The target was a cyclase from the archaeal order Methanomicrobiales, possibly one domain of a larger protein.

Target sequence: MINHPSRPPGSRKIRDITRELSPDILVFPGDPRPEFTGIDCGDYRITRVLLTTHSGTHIDAPAHLFPGAMTVDAIPMSRLTGPAAVIDCRDREGAIRAADLAPHISDGAAVLIRTDYSGVPVFTADYPYLAEDAARLLTARGVGVVGIDTPSVDRYGGNLAVHRHLLGAGTVIIELLDLSGISEGLYYMAALPLRMKNLDGSPARVVLFEDQPEER

The starting design was a 63-residue minibinder: GVKELYDSMPSDQAKDIVEFAVYAFEATKARTGSADEALERIKLIYGGALTDDELQIIYDDLS

The two are predicted to dock like this:
Amino acid sequence: MINHPSRPPGSRKIRDITRELSPDILVFPGDPRPEFTGIDCGDYRITRVLLTTHSGTHIDAPAHLFPGAMTVDAIPMSRLTGPAAVIDCRDREGAIRAADLAPHISDGAAVLIRTDYSGVPVFTADYPYLAEDAARLLTARGVGVVGIDTPSVDRYGGNLAVHRHLLGAGTVIIELLDLSGISEGLYYMAALPLRMKNLDGSPARVVLFEDQPEER
Amino acid sequence: GVKELYDSMPSDQAKDIVEFAVYAFEATKARTGSADEALERIKLIYGGALTDDELQIIYDDLS
Repeated sequence: MINHPSRPPGSRKIRDITRELSPDILVFPGDPRPEFTGIDCGDYRITRVLLTTHSGTHIDAPAHLFPGAMTVDAIPMSRLTGPAAVIDCRDREGAIRAADLAPHISDGAAVLIRTDYSGVPVFTADYPYLAEDAARLLTARGVGVVGIDTPSVDRYGGNLAVHRHLLGAGTVIIELLDLSGISEGLYYMAALPLRMKNLDGSPARVVLFEDQPEER
Repeated sequence: GVKELYDSMPSDQAKDIVEFAVYAFEATKARTGSADEALERIKLIYGGALTDDELQIIYDDLS
């Protein structure tokens, strides 16, 4: 008879790498701002929330660019949970290239790219982004999930080439992560969208698990 | 084959989908050595955009 699991899930420290979602959150230019409207129901209270599928920390599914392709509710959950490599790309301005990523990619792991943009509260057009060669490297290595702490994997005002390479190969994208205080290394990730039927993306709660011994 | 499928598509958007389904197939086959895994991959991504017959044409031509 087993009294408890031999490896309880709570033995790892949990790092929440999700931006706070509020009416004041950073929005991509032209996108509507989130709205929260309280509704008094007498014995209880609810809140009407207006968002887009790309508000705050969110997941892009292939349907974002390819009509009829895989939607956010159809992404296998095994893709959205598992090993994730955090790669430190702080001090990069402009394009993050394949050479910046290649030494740090771990087979079978998601790739999460930390820049100086984590925690930045307002949109700026000069955020770091992925070069096309980085997107080709990630797809060639079979990376299933690519995350970044910037508003987009593509340059502002660009032609969406990075989105097309990644989503076209079935690699899902997470944007607007908060990787503040997250050291480069390997973690276990859970990136959980709402199960929104047939949509192109969803806001998500994203967490990393790390071993407690690193806490000493 | 794939050329005839591409040429038969009714719009530039549909041609684009065929192009990226081929891209996904070839990338998966190159990485895994398995056309069967590549077919399963493009079924997952594009099964709502391309018919089973269209996906099979890609598999048959690129295996």

The site combined a target loop running from Phe66 to Met70 with helical residues including Arg79, Thr139, Arg164, His165, Gly168 and Ala169. The binder faced it with its second and third helices. All structures and outcomes here came from computation, and no affinity was measured. Every mutation was made in the binder, and each trial was compared with the running best, initially the starting design.

## Trial 1: Leu44 and Tyr46

Leu44 to Glu was combined with Tyr46 to Met, both in helix 3. The leucine had packed against the target's Met70 and Pro76, while the tyrosine touched Phe66 and Ala69 and hydrogen-bonded to the Gly168 backbone. Applied to the running best, the pair was predicted to disfavor binding strongly. No reliable pose emerged, plausibly because a charge met a nonpolar patch and a hydroxyl disappeared.

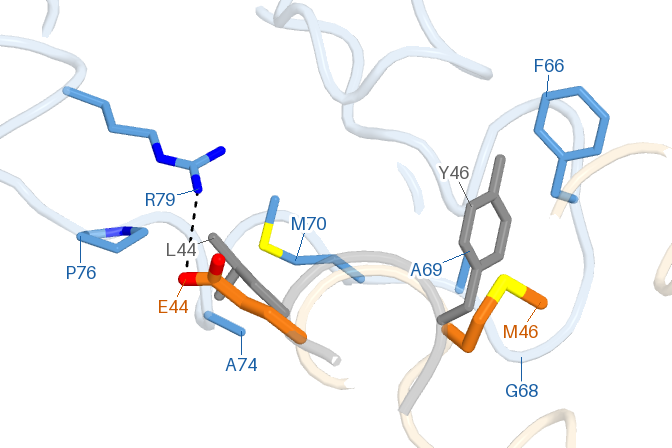
Leu44 to Glu and Tyr46 to Met near the target's Phe66, Met70 and Pro76, with old side chains gray, new ones orange and target residues blue. In every panel, a dashed line is a polar contact in that particular model; only those that persist from model to model count as bonds in the text.

## Trial 2: Gln13 and Leu44

Gln13 to Ile changed a helix 2 residue resting on the target's Pro67, and Leu44 to Phe changed the partner of Met70 and Pro76. As a result, much predicted affinity was lost. The binder could not be placed confidently; a rigid ring may have fitted leucine's space poorly.

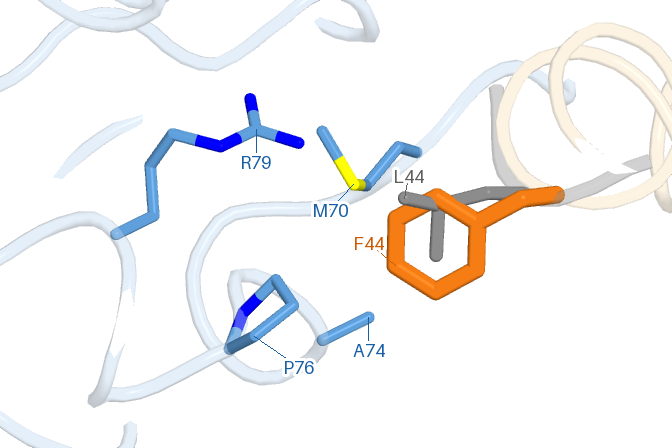
Leu44 to Phe beside the target's Met70 and Pro76.

## Trial 3: Ala24 and Ala49

Ala24 to Leu accompanied Ala49 to Leu. Ala24, in helix 2, had grazed the target's Gly168 and Ala169; Ala49, in helix 3, lay against Gly68, sharing a backbone hydrogen bond. What the pair did to modelled binding was weaken it greatly. The pose became uncertain, suggesting crowding at either position.

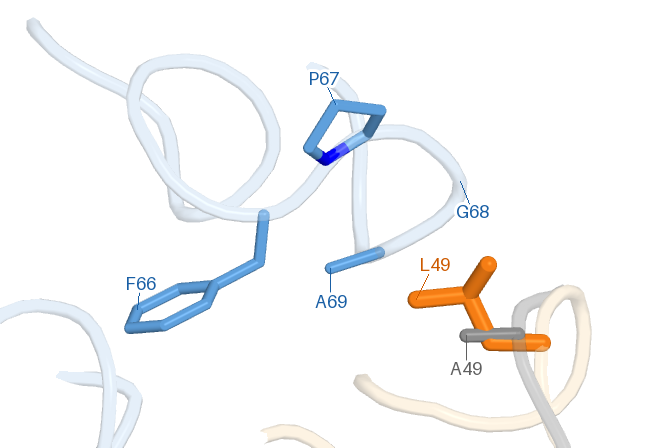
Ala49 to Leu beside the target's Pro67 and Gly68.

## Trial 4: Gln13 and Leu44

Gln13 to Trp and Leu44 to Ile altered the contacts with the target's Pro67 and with Met70 and Pro76, respectively. Together they were predicted to disfavor binding heavily. No dependable pose remained to distinguish the effect of tryptophan's bulk from that of isoleucine's branching.

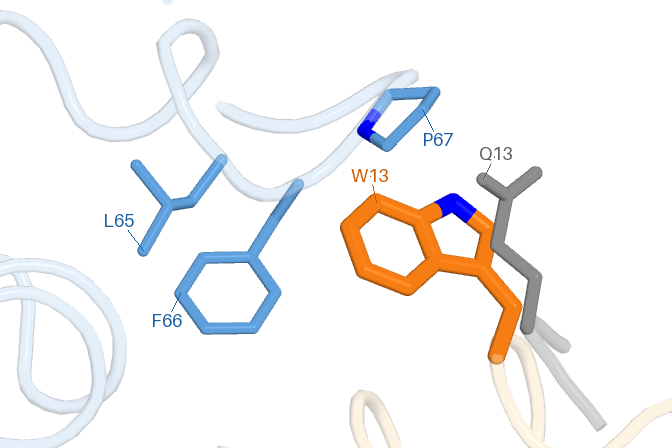
Gln13 to Trp near the target's Phe66 and Pro67.

## Trial 5: Arg31 and Leu44

Arg31 to Gly removed a helix 2 side chain lying against the target's Arg141 and Gly142, while Leu44 to Ile again changed the partner of Met70 and Pro76. Computed affinity fell sharply. The placement was unreliable, and glycine's flexibility may have loosened the helix.

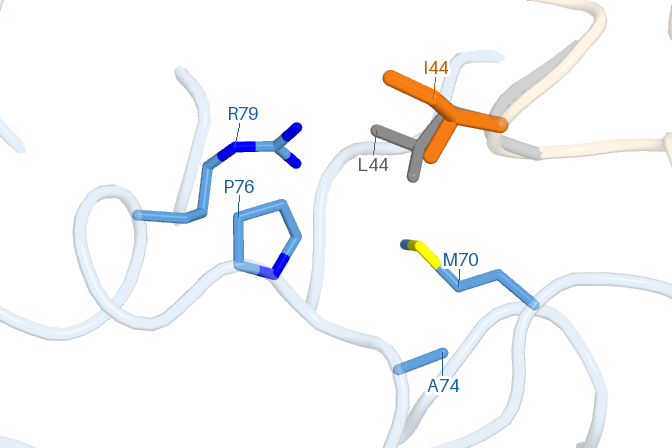
Leu44 to Ile, overlaid on the earlier pose, near the target's Met70 and Pro76.

## Trial 6: Asp16 and Leu44

Asp16 to Ser replaced helix 2's salt-bridge partner for the target's Arg164, alongside Leu44 to Ile at Met70 and Pro76. The predicted effect was to weaken binding. Ser16 only brushed Phe66 and Ile44 only brushed Met70. The binder's Ile17 gained packing on Phe66, apparently too little to replace the lost bridge and leucine contacts.

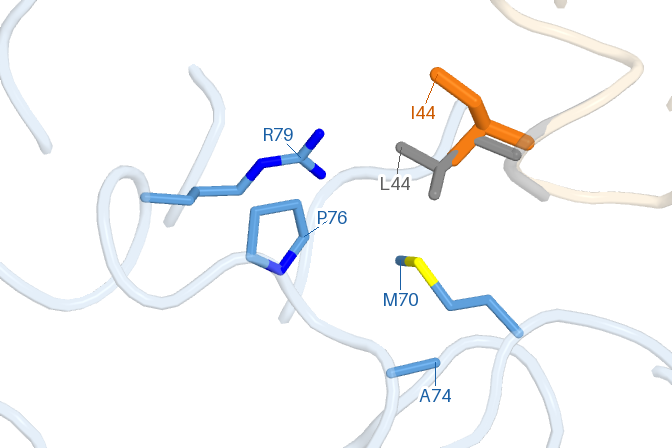
Leu44 to Ile beside the target's Met70 and Pro76.

## Trial 7: Phe20 and Arg31

Phe20 to Tyr was paired with Arg31 to Leu. Phe20, in helix 2, had packed on the target's Phe66, Arg164 and Gly168, and Arg31 on Arg141 and Gly142. Applied to the running best, the pair was roughly binding-neutral in the model. Tyr20 kept the ring's contacts and Leu31 still reached Gly142, which probably preserved the fit. Neither was carried forward.

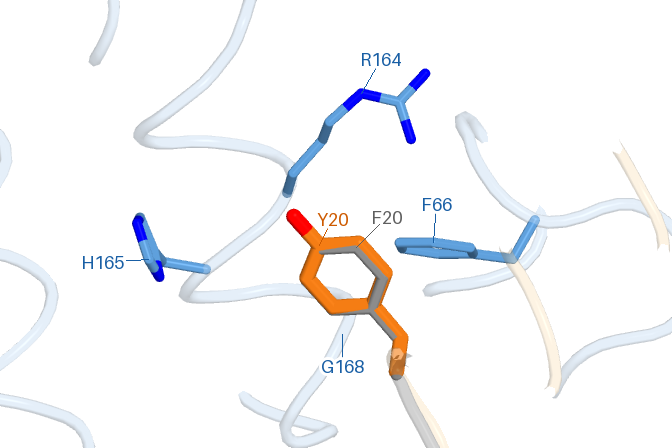
Phe20 to Tyr among the target's Phe66, Arg164 and Gly168.

## Trial 8: Ala24 and Arg31

Ala24 to Leu, at the fringe of the target's Gly168 and Ala169, joined Arg31 to Val, at Arg141 and Gly142. As a result, expected affinity dropped steeply. Leu24 packed on Ala169 and packing grew elsewhere, but Val31 had no steady partner and the binder's Arg41 lost its hydrogen bond to the Ala169 backbone. Those losses may have outweighed the additions.

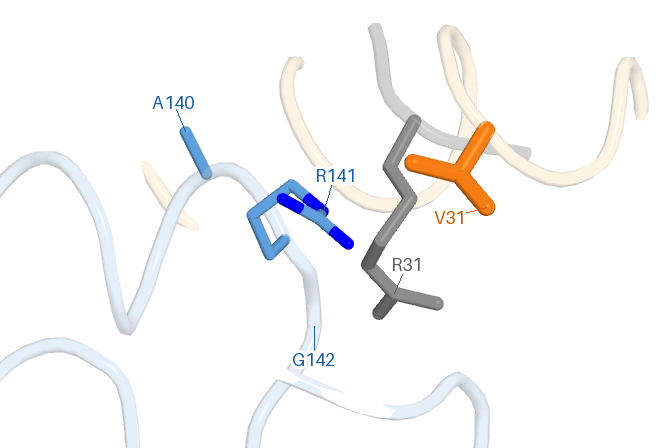
Arg31 to Val near the target's Arg141 and Gly142.

## Trial 9: Phe20 and Arg31

Phe20 to Ile removed the ring lying on the target's Phe66, Arg164 and Gly168, and Arg31 to Asp reversed the charge beside Arg141. These changes greatly weakened predicted binding. No trustworthy pose was found; any attraction to Arg141 presumably could not offset the missing ring.

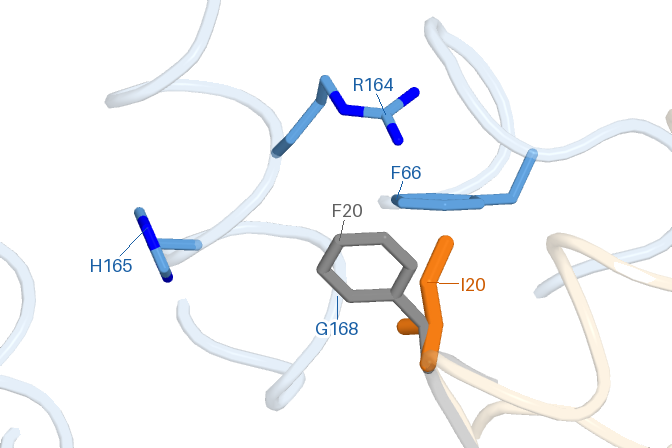
Phe20 to Ile, overlaid on the earlier pose, near the target's Phe66 and Arg164.

## Trial 10: Gln13 and Tyr23

Gln13 to Tyr, at the target's Pro67, came with Tyr23 to Leu. Tyr23, in helix 2, had hydrogen-bonded to Thr139 and packed on His165 and Ala169. The combination strongly disfavored modelled binding. The pose was unresolved, perhaps because leucine offered neither ring nor hydroxyl.

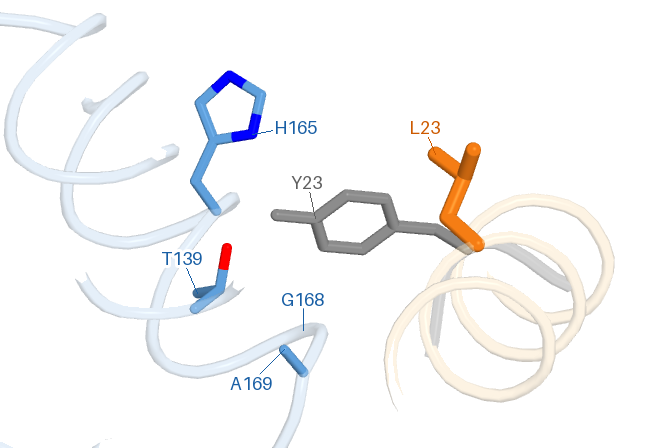
Tyr23 to Leu, overlaid on the earlier pose, near the target's Thr139 and His165.

## Trial 11: Asp16 and Phe20

Asp16 to Glu lengthened the acid paired with the target's Arg164, and Phe20 to Tyr added a hydroxyl to the ring on Phe66, Arg164 and Gly168. As a result, predicted affinity was gained, and this design became the running best.

Glu16 kept the salt bridge and packed on Phe66 and Arg164, while Tyr20 added His165. The binder's Ile17 also met Phe66, although its Arg31 left Arg141. Glutamate's extra methylene probably allowed packing alongside charge pairing, but neither mutation was tested alone.

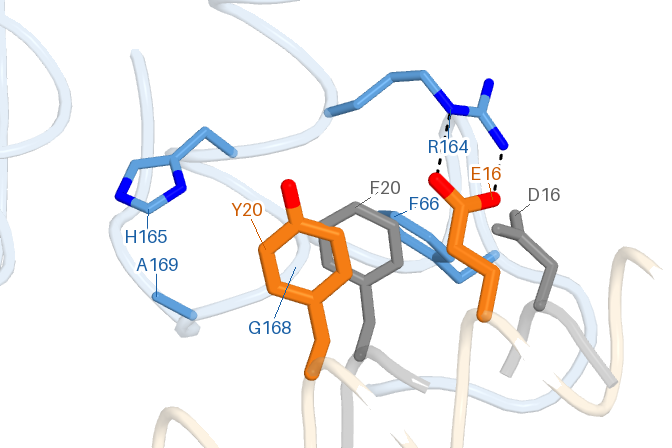
Asp16 to Glu and Phe20 to Tyr near the target's Phe66, Arg164 and His165.

## Trial 12: Glu16 and Ala49

Glu16 to Arg changed the salt-bridge partner of the target's Arg164, and Ala49 to Val enlarged the residue against Gly68. What they did to computed binding was weaken it severely. No confident placement survived, consistent with repulsion between the two arginines.

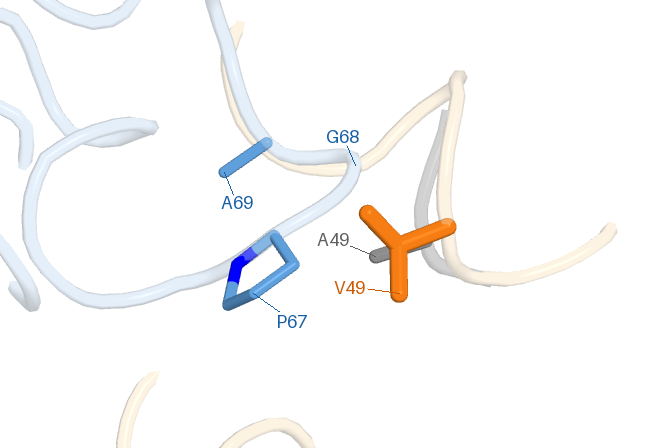
Ala49 to Val beside the target's Gly68.

## Trial 13: Glu16 and Tyr20

Glu16 to Trp and Tyr20 to Asp replaced two residues packed on the target's Phe66 and Arg164. Applied to the running best, they were predicted to disfavor binding strongly. The pose was doubtful, suggesting that the acid and the ring could not simply trade places.

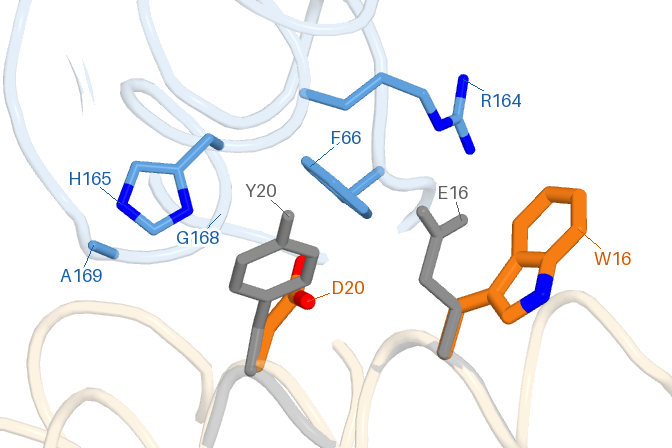
Glu16 to Trp and Tyr20 to Asp, overlaid on the earlier pose, near the target's Phe66 and Arg164.

## Trial 14: Arg31 and Ala49

Arg31 to Asn and Ala49 to Asn changed the residues touching the target's Gly142 and Gly68, respectively. Much of the expected affinity was lost. The model gave no reliable arrangement; asparagine may have been too short at 31 or too large at 49.

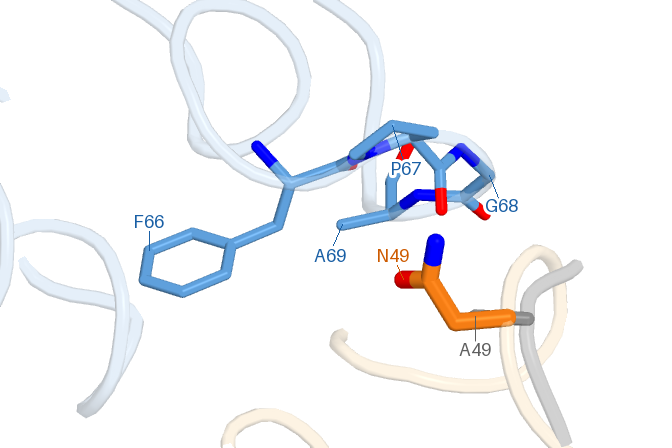
Ala49 to Asn, overlaid on the earlier pose, near the target's Gly68.

## Trial 15: Ile17 and Tyr46

Ile17 to Val trimmed a helix 2 contact with the target's Phe66. Tyr46 to Arg replaced the ring touching Phe66, Ala69 and Gly168. The predicted effect was a large weakening of binding. The pose was uncertain, and both changes plausibly reduced nonpolar cover over Phe66.

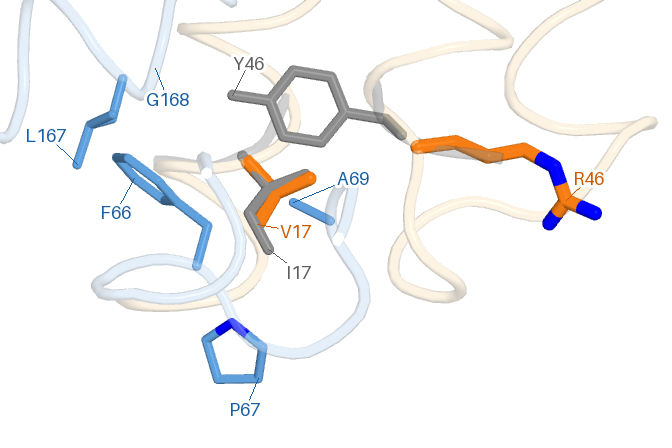
Ile17 to Val and Tyr46 to Arg, overlaid on the earlier pose, near the target's Phe66 and Gly168.

## Trial 16: Ala27 and Arg41

Ala27 to Val changed a helix 2 residue with no steady target contact. Arg41 to Gln changed a helix 3 residue that sat near the target's Arg79, touched Gly170 and hydrogen-bonded to the Ala169 backbone. The pair favored predicted binding and became the running best.

Gln41 kept the backbone bond and added one to Arg79, while Val27 merely grazed Thr139 and Ala169. Nearby packing shifted, with the binder's Tyr20 leaving His165 and its Ile45 meeting Ala169. Exchanging like-charge repulsion for a hydrogen bond was a likely explanation, though valine's share was not separated.

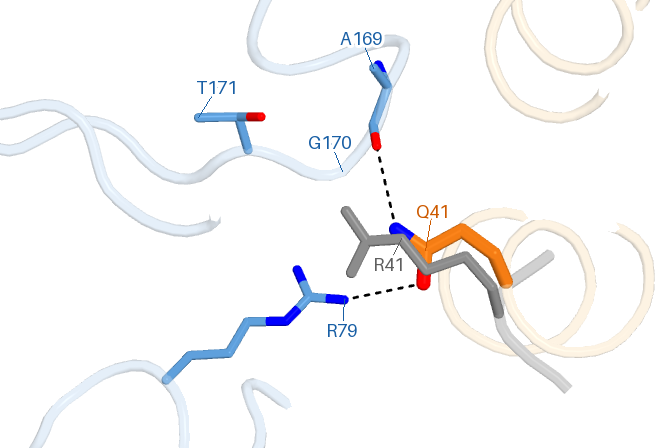
Arg41 to Gln beside the target's Arg79 and Ala169.

## Trial 17: Tyr23 and Arg31

Tyr23 to Phe removed the hydroxyl bonded to the target's Thr139, and Arg31 to Trp replaced the side chain on Arg141 and Gly142. As a result, computed affinity was lost. Trp31 retained both contacts and Phe23 packed on His165, Gly168 and Ala169, so the missing hydrogen bond was a plausible cause. The binder's Ile45 also left Ala169.

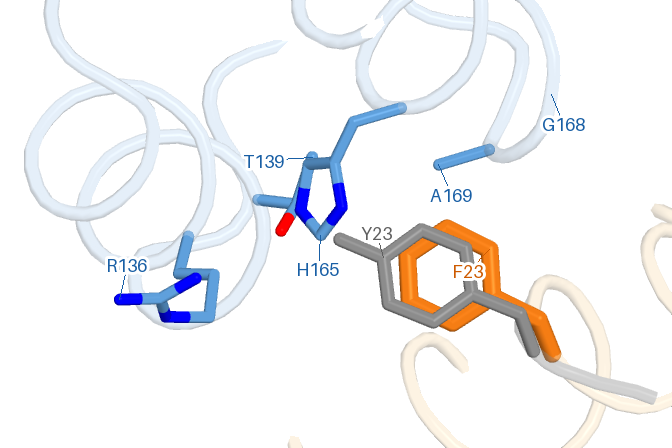
Tyr23 to Phe near the target's Thr139, His165 and Ala169.

## Trial 18: Leu44 and Ala49

Leu44 to Asn, at the target's Met70 and Pro76, accompanied Ala49 to Val, at Gly68. What they did to predicted binding was weaken it. Asn44 scarcely reached Met70, and Val49 touched Gly68 without the backbone hydrogen bond. Poorer nonpolar packing and a disturbed backbone approach probably both contributed.

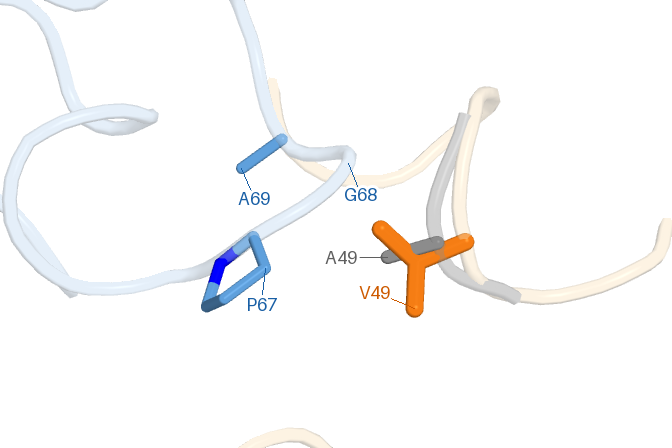
Ala49 to Val near the target's Pro67 and Gly68.

## The resulting design

The best design came from trial 16 and carried Asp16 to Glu, Phe20 to Tyr, Ala27 to Val and Arg41 to Gln. Its predicted binding was far better than the starting design's, with a confidently modelled interface.

Final sequence: GVKELYDSMPSDQAKEIVEYAVYAFEVTKARTGSADEALEQIKLIYGGALTDDELQIIYDDLS

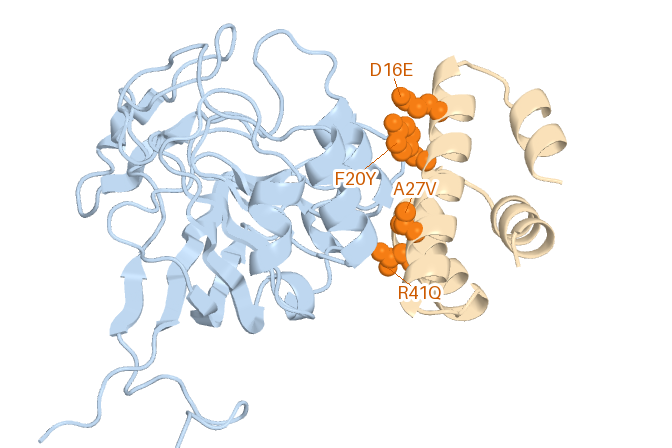
The final complex, with the target pale blue, the binder pale orange and side chains differing from the start shown as orange spheres.

## What the target wanted

Because mutations came in pairs, the preferences at single positions remained inferences. On binder helix 2, the predictions favored an acid at 16 for the target's Arg164, an aromatic ring at 20, and Ile17 helping to cover Phe66. Tyrosine at 23 supplied both packing and a hydrogen bond to Thr139. Position 31 tolerated leucine in one pairing, but no replacement was shown to improve on arginine.

On helix 3, the predictions favored neutral, polar glutamine at 41 facing the target's Arg79, leucine at 44 against Met70 and Pro76, and tyrosine at 46 bonding to the Gly168 backbone. Ile45, never varied, and Ala49 made backbone hydrogen bonds to the target's Met70 and Gly68. The predictions argued against positive charges facing Arg79 or Arg164, removing the rings at 20, 23 or 46, replacing Leu44, and adding bulk at 13, 24 or 49.